A binder for this site on Cgi121, an archaeal regulatory protein, has to cover nonpolar side chains that lie among charged ones. The surface is mostly helical, with leucines, valines and a phenylalanine set beside glutamates and lysines. Shielding the nonpolar groups from water is favorable, but burying a charge is costly unless it finds a polar partner.

Target sequence: MIYILEGTIFIDNVESFLDKIKKISKEKNITIQVLDADKLAGKEHIKFAVEKAMNSFKTGTNIANDLAKEIMLYASGTRQISKAIRLGIHKGENNIALVAVGEEADLSAFNEIKPKPVLEYNESKKEAVMEVFNITDEEIEAVGKEKIPELVLERVALVDVIK

The starting design was a 75-residue minibinder that faced the site with its beta strands.

Starting sequence: MEIKPYGSSIKLKNVSPELLALYKEAAKKHFKDEDIDALLKSDNVHAFVGKLPDGDIAIGIIKEDGKHFAERVKL

This is the structural model for those sequences.
């Protein structure tokens, strides 16, 4: 099961918040990943990335040694952790998607996340998404800016072939 | 046509016969029990092609139901 909690959060210390995620992930026996929603192209983007990450573990072709990192790699459209952290959180105000994978997802411990519809793709994300996914002006001219979420899915699909 | 790094969405009706044959071969492998000719003729198919760092190309299709492939091929 894939669970997504989207919203806003002020992060005073990134390491402390990541440690909380690791602790809850262990306690609840679920995979939890946090992603910068300003660089995400909607719910389908995350679902596609999570499904590919889960399949890579099922088939033994995983890039990273844990599923949370694998989700970040596929969601970023890259095989390099150093590039995938562009989808990571930062100190200060964040729009995030908290992604949980497991049979149950009790995310009540994350009460500092204010629910808000930040995951949906919109024009205000265009520059950030184009930069992260190397989407060119030529592509936009060819298919239209409304197709940017589809271009992101292409980048995710290419992770398995760009070795 | 010029194939760009990491892909461009394309219309399959506009690609060369050689490239279309590669799509047909890949689609037969990945989309078993489907009418491949109808799929490749559709105006609504989400298809893409891109140049890989080593000079090979990637071709792929993503369907609305989430079924997809991306394959490395030599043109």
């Amino acid at each position: 099961m894939i669970y997504i909690l989207e919203g806003t959060i002020f992060i005073d210390n990134v390491e402390s918040f990541l440690d909380k995620i690791k602790k809850i992930s262990k306690e609840k026996n679920i995979t939890i990943q946090v992603l910068d929603a300003d660089k995400l192209a909607g719910k389908e983007h995350i679902k596609f990335a999570v499904e590919k990450a889960m399949n890579s573990f099922k088939t033994g072709t995983n890039i990273a040694n844990d599923l949370a990192k694998e989700i970040m790699l596929y969601a970023s459209g890259t095989r390099q952790i150093s590039k995938a952290i562009r989808l990571g959180i930062h100190k200060g105000e964040n729009n995030i998607a908290l992604v949980a994978v497991g049979e149950e997802a009790d995310l009540s411990a994350f009460n500092e996340i204010k629910p808000k519809p930040v995951l949906e793709y919109n024009e205000s994300k265009k520059e950030a998404v184009m930069e992260v996914f190397n989407i060119t002006d030529e592509e936009i001219e060819a298919v239209g800016k409304e197709k940017i979420p589809e271009l992101v899915l292409e980048r995710v699909a290419l992770v398995d072939v760009i070795k | 046509m010029e194939i760009k790094p990491y892909g461009s969405s394309i219309k399959l009706k506009n690609v060369s016969p050689e490239l279309l044959a590669l799509y047909k071969e890949a689609a037969k492998k990945h989309f078993k029990d489907e009418d491949i000719d109808a799929l490749l003729k559709s105006d609504n198919v989400h298809a893409f092609v891109g140049k890989l760092p080593d000079g090979d190309i990637a071709i792929g299709i993503i369907k609305e139901d989430g079924k997809h492939f991306a394959e490395r091929v030599k043109l």

All structures and outcomes described here were computed, and only experiments could confirm them.

## Variant 1: Ser8Asn, Ala58Phe

Ser8Asn with Ala58Phe ranked lower than the starting design. On strand 3, Phe58 lay against the target's Leu158, Val161 and Ile162, where alanine had only grazed the first two. However, the binder's Leu52 and Arg72 lost their contacts with Val161, and Asn8 gave up serine's faint contacts with the target's Glu139 and Glu154. The ring may have displaced more than it added. The starting design remained the working design.

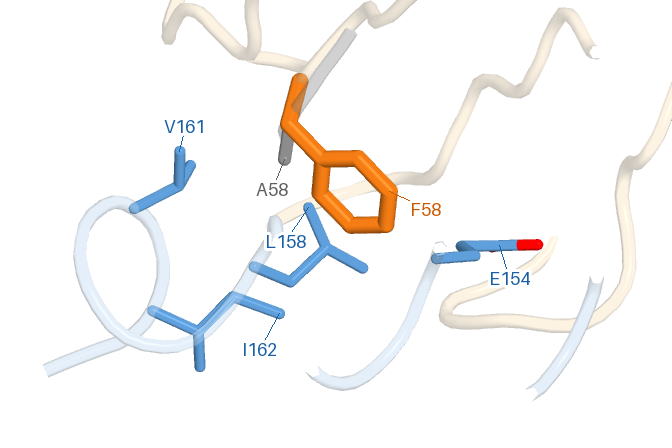
Ala58Phe, with the old side chain gray and the new one orange, beside the target's Leu158, Val161 and Ile162 in blue. In every panel, a dashed line is a polar contact in that particular model; some don't hold up in repeat predictions, and the text doesn't count them.

## Variant 2: Lys4Glu, Tyr6Asp, Ile62Leu

Combining Lys4Glu, Tyr6Asp and Ile62Leu gave a far lower ranking, and the binder could not be placed reliably. On strand 1, Lys4 had formed a salt bridge with the target's Glu138, while Tyr6 had rested on its Arg155 and Leu158. Ile62 had covered the target's Phe48 and Leu153. Two new carboxylates near an acidic surface plausibly caused repulsion, though Ile62Leu may also have contributed.

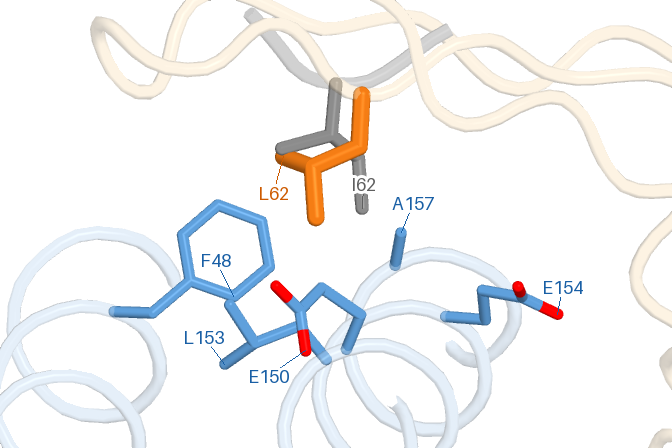
Ile62Leu near the target's Phe48, Leu153 and Ala157.

## Variant 3: Ser9Arg, Phe48Tyr

The variant carrying Ser9Arg and Phe48Tyr ranked lower than the working design, with an uncertain binding geometry. Ser9, in a loop, had hydrogen-bonded to the target's Glu154. The binder's Phe48, on strand 2, had lain across the target's Glu154, Ala157 and Leu158. Arginine may have been too long to replace serine, or the tyrosine hydroxyl may have been costly to bury.

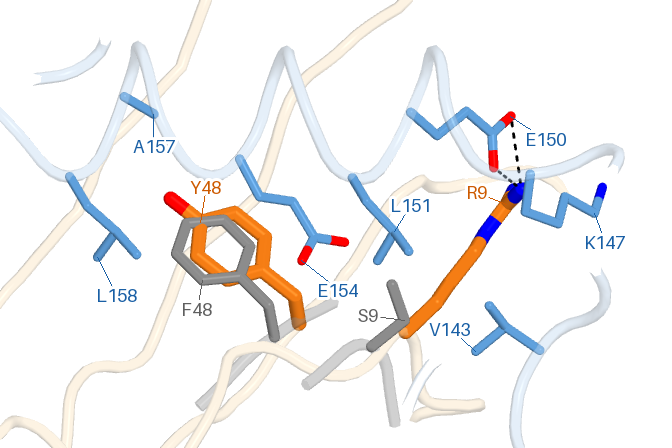
Ser9Arg and Phe48Tyr with target residues including Glu154, Ala157 and Leu158.

## Variant 4: Phe48Leu, Ile62Leu

With Phe48Leu and Ile62Leu, the design ranked far lower and had no dependable position on the target. The original pair had covered adjoining patches around the target's Leu153 and Ala157. Both substitutions preserved nonpolar character, which suggested that shape mattered at one or both positions.

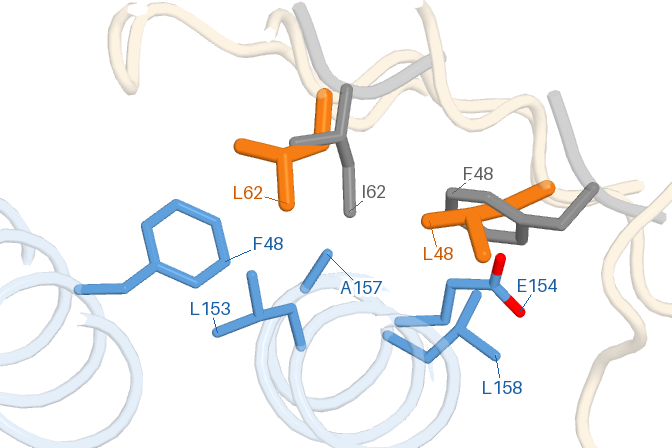
Phe48Leu and Ile62Leu opposite the target's Phe48, Leu153, Ala157 and Leu158.

## Variant 5: Ala58Phe, Glu71Leu

Pairing Ala58Phe with Glu71Leu left the variant ranked far below the working design. Both original residues had only brushed the target's Val161, and the new complex was too uncertain to interpret. Phe58 had now appeared in two lower-ranked variants, hinting that bulk there was unhelpful.

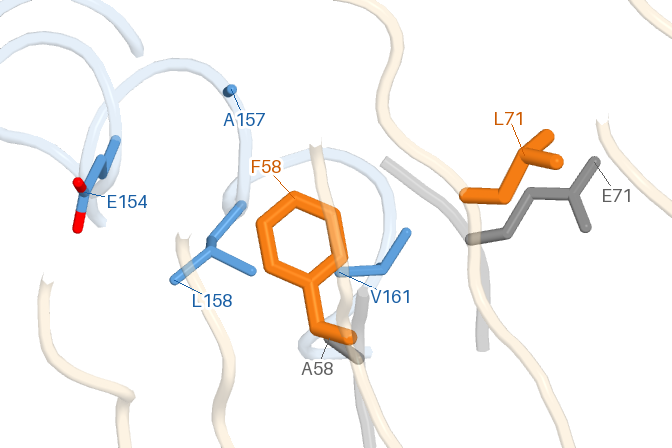
Ala58Phe and Glu71Leu near the target's Leu158 and Val161, with the variant laid onto the earlier design's pose.

## Variant 6: Leu52Phe, His68Arg, Ala70Asn

Leu52Phe, His68Arg and Ala70Asn together ranked far lower, and no clear binding mode emerged. Leu52 had touched the target's Val161. On strand 4, His68 had leaned on the target's Phe48 and hydrogen-bonded to its Lys52, while Ala70 had sat against its Ala157. All three replacements were larger, so crowding was a plausible cause, particularly where two alanines had met.

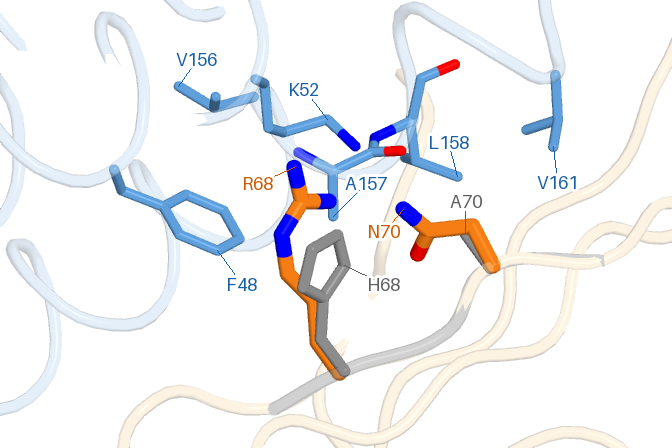
His68Arg and Ala70Asn, superimposed on the earlier design's pose, near the target's Phe48, Lys52 and Ala157.

## Variant 7: Ser9Asn, Phe48Met, Leu52Met

A far lower ranking followed from Ser9Asn, Phe48Met and Leu52Met. The original residues had engaged the target from Glu154 to Val161, but their replacements could not be located with confidence. Flexible methionine may have been a poor substitute for the flat, rigid ring of the binder's Phe48.

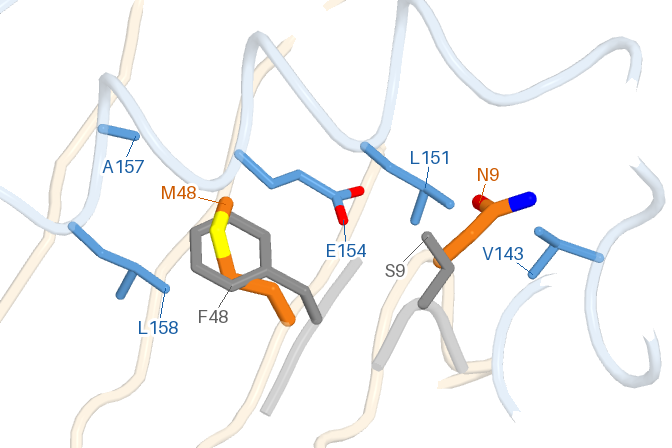
Phe48Met and Ser9Asn beside the target's Leu151, Glu154 and Leu158.

## Variant 8: Ser8Arg, Ala47Gly

Ser8Arg plus Ala47Gly ranked far lower, leaving the binder's orientation unresolved. Ser8 and Ala47 had made only glancing contact around the target's Glu154, so lost contacts did little to explain the drop. Glycine may have destabilized strand 2, or arginine may have lacked room.

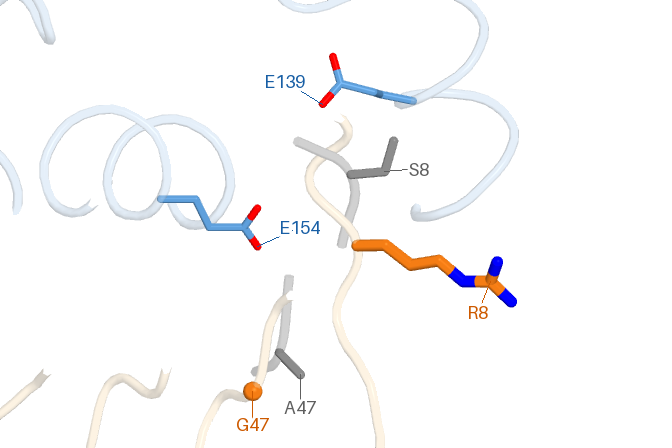
Ser8Arg and Ala47Gly with the target's Glu139 and Glu154.

## Variant 9: Lys4Gln, Glu71Ile, Arg72Lys

Lys4Gln, Glu71Ile and Arg72Lys ranked about level with the working design and were not carried forward. Gln4 lost the salt bridge to the target's Glu138 and only skimmed its Asn134 and Thr136. Lys72 rested on the target's Val161 instead of hydrogen-bonding to its backbone, and position 71 stayed peripheral. Neither lost polar interaction appeared essential.

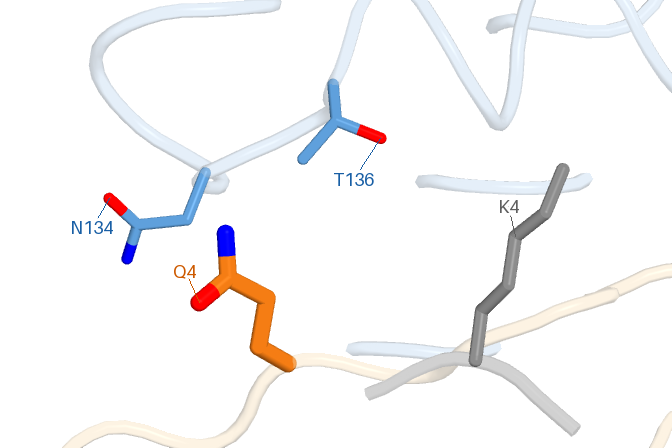
Lys4Gln near the target's Asn134 and Thr136, with the old binder laid onto the new pose.

## Variant 10: Phe48Tyr, Ile62Met

The Phe48Tyr and Ile62Met variant ranked far lower and yielded no trustworthy complex. As in variant 4, both residues that had covered the target's Leu153 and Ala157 changed at once. Tyrosine kept the ring and methionine stayed nonpolar, again suggesting that this patch needed a close steric match.

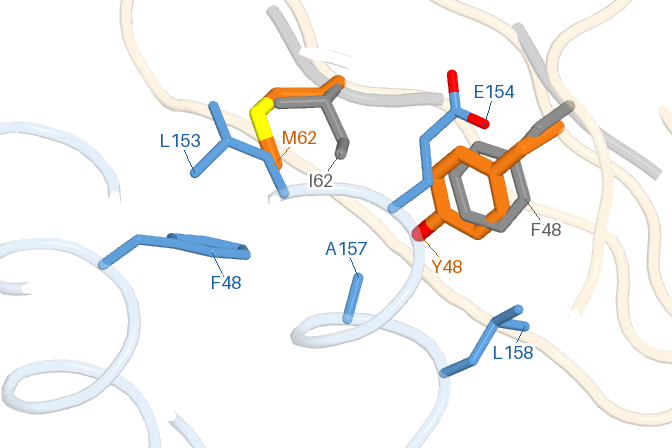
Phe48Tyr and Ile62Met facing the target's Phe48, Leu153 and Leu158.

## Variant 11: Leu52Val, Glu71Ala

Introducing Leu52Val and Glu71Ala sent the ranking far lower, with the binder's placement in doubt. Shorter valine may have failed to reach the target's Val161 as Leu52 had, while Glu71 had scarcely met it. These modest contacts did not account for so large a fall.

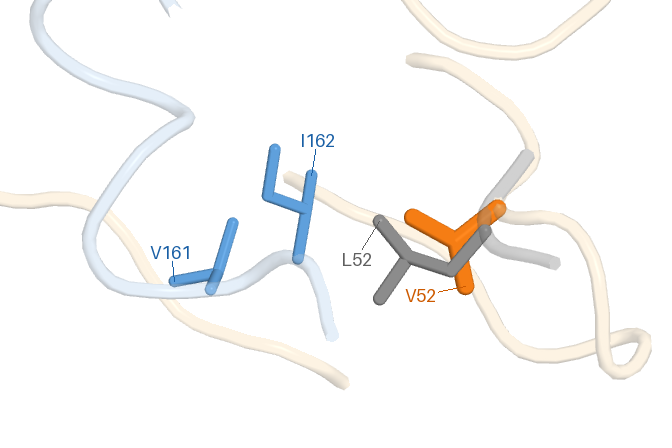
Leu52Val beside the target's Val161 and Ile162.

## Variant 12: Phe48Asn, Leu52Tyr, Arg72Met

Phe48Asn, Leu52Tyr and Arg72Met ranked far below the working design, without a well-defined interface. Leu52 and Arg72 had both contacted the target's Val161. Small, polar asparagine probably covered the target's Ala157 and Leu158 poorly, although its share of the loss could not be separated.

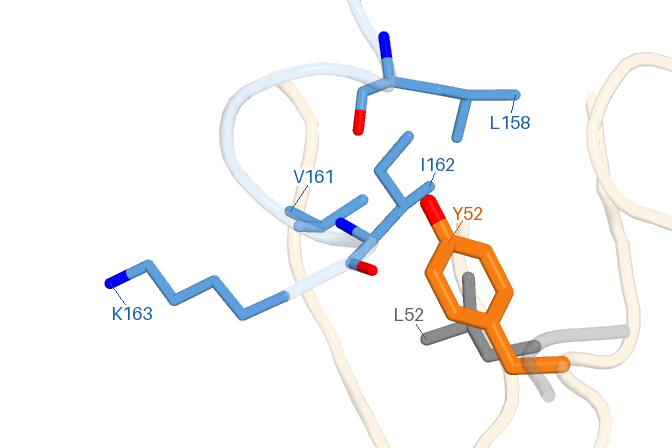
Leu52Tyr, overlaid on the earlier design's pose, near the target's Leu158, Val161 and Ile162.

## Variant 13: Ile3Tyr, His46Trp, Val49Ala

With Ile3Tyr, His46Trp and Val49Ala, the variant ranked far higher and became the working design. On strand 2, His46 had contacted the target's Glu150 and hydrogen-bonded to its Glu154. Trp46 kept that bond while spreading over Val143, Lys147, Glu150 and Leu151. An indole suits such mixed surroundings because it combines a broad nonpolar face with an NH donor.

Ile3 had made no lasting contact, whereas Tyr3 reached from its loop to lie on the target's Glu154, Arg155 and Leu158, also hydrogen-bonding to Glu154. The binder shifted, bringing Pro5 onto the target's Glu139 and losing Ser9's bond to Glu154. Position 49 had no steady contact before or after. The two aromatics probably drove the predicted gain, but neither was tested alone.

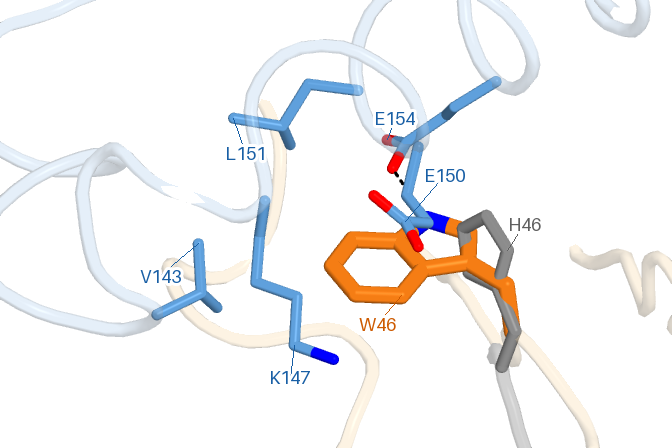
His46Trp among the target's Val143, Lys147, Glu150, Leu151 and Glu154.

## Variant 14: Glu2Lys, Ile62Val, Glu71Leu

Glu2Lys, Ile62Val and Glu71Leu ranked lower than the new working design. Val62, one carbon smaller than isoleucine, still met the target's Phe48 but no longer its Leu153. Position 2 stayed off the interface and position 71 remained marginal, making the lost packing the likeliest explanation.

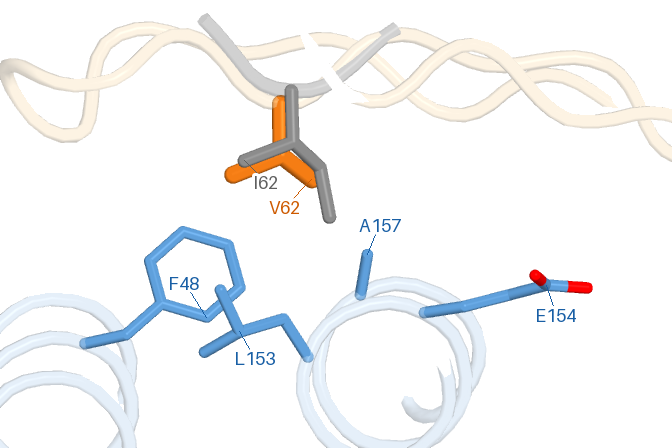
Ile62Val opposite the target's Phe48 and Leu153.

## Variant 15: Pro5Met, Ile10Lys, Glu71Tyr

The combination of Pro5Met, Ile10Lys and Glu71Tyr ranked lower. Met5 lay on the target's Glu139 as proline had, position 10 still made no steady contact, and Tyr71 only grazed the target's Val161. The contacts did not explain the result, which may have reflected changes within the binder's fold.

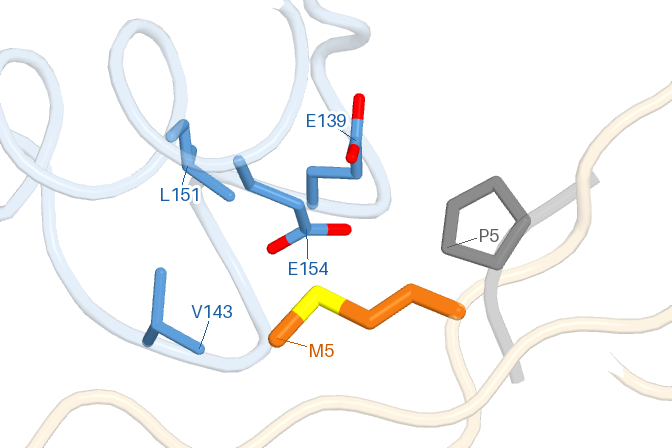
Pro5Met near the target's Glu139, Val143 and Leu151.

## Variant 16: Met1Glu, Arg72Ala

Met1Glu with Arg72Ala ranked higher, and both substitutions were kept. Position 1 stayed clear of the target, while Ala72 gave up arginine's hydrogen bond to the backbone of the target's Val161. Trp46 traded packing against the target's Leu151 for Glu154, and Tyr3 lost its bond to that glutamate. The cause of the gain was unclear, but the Arg72 bond again looked dispensable.

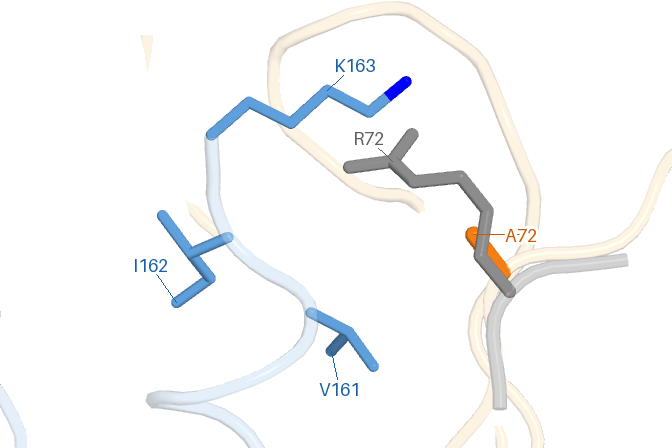
Arg72Ala beside the target's Val161, Ile162 and Lys163.

## What the predictions favor

Variant 16 was the best design overall. It carried Met1Glu, Ile3Tyr, His46Trp, Val49Ala and Arg72Ala, ranked far higher than the start, and had a confidently predicted interface.

Final sequence: EEYKPYGSSIKLKNVSPELLALYKEAAKKHFKDEDIDALLKSDNVWAFAGKLPDGDIAIGIIKEDGKHFAEAVKL

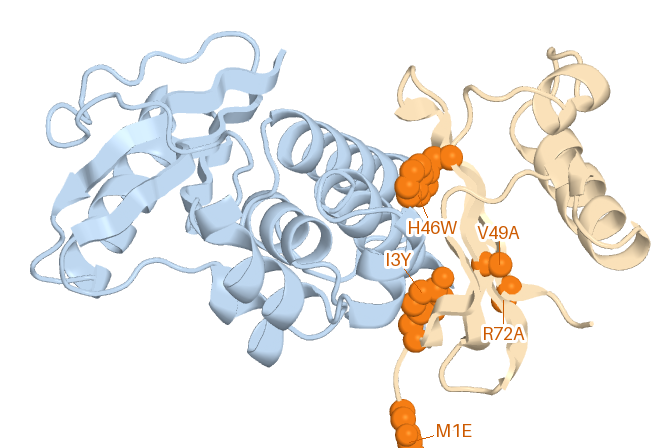
The final complex, with the target pale blue, the binder pale orange and the side chains that differ from the start as orange spheres.

The predictions favored aromatic cover around the target's Glu154, together with hydrogen-bond partners for its carboxylate. In the final binder, Ser8 and Trp46 supplied those bonds, and Trp46 also covered the target's Val143, Lys147 and Glu150. The binder's Phe48 lay on Glu154 and Leu158, Tyr3 on Arg155 and Leu158, and Pro5 on Glu139.

Alongside these, the favored arrangement kept isoleucine at binder position 62 to span the target's Phe48 and Leu153, histidine at 68 to bond with its Lys52, and a small alanine at 70 against its Ala157 and Val161. Every variant that altered binder positions 48, 52 or 62 ranked lower, even with conservative replacements, though always in company with other substitutions. With the same caveat, the predictions argued against acidic residues at binder positions 4 and 6, bulk at 8 and 58, and glycine at 47. The polar contacts of Lys4 and Arg72 seemed to matter less than a close fit over the target's helix.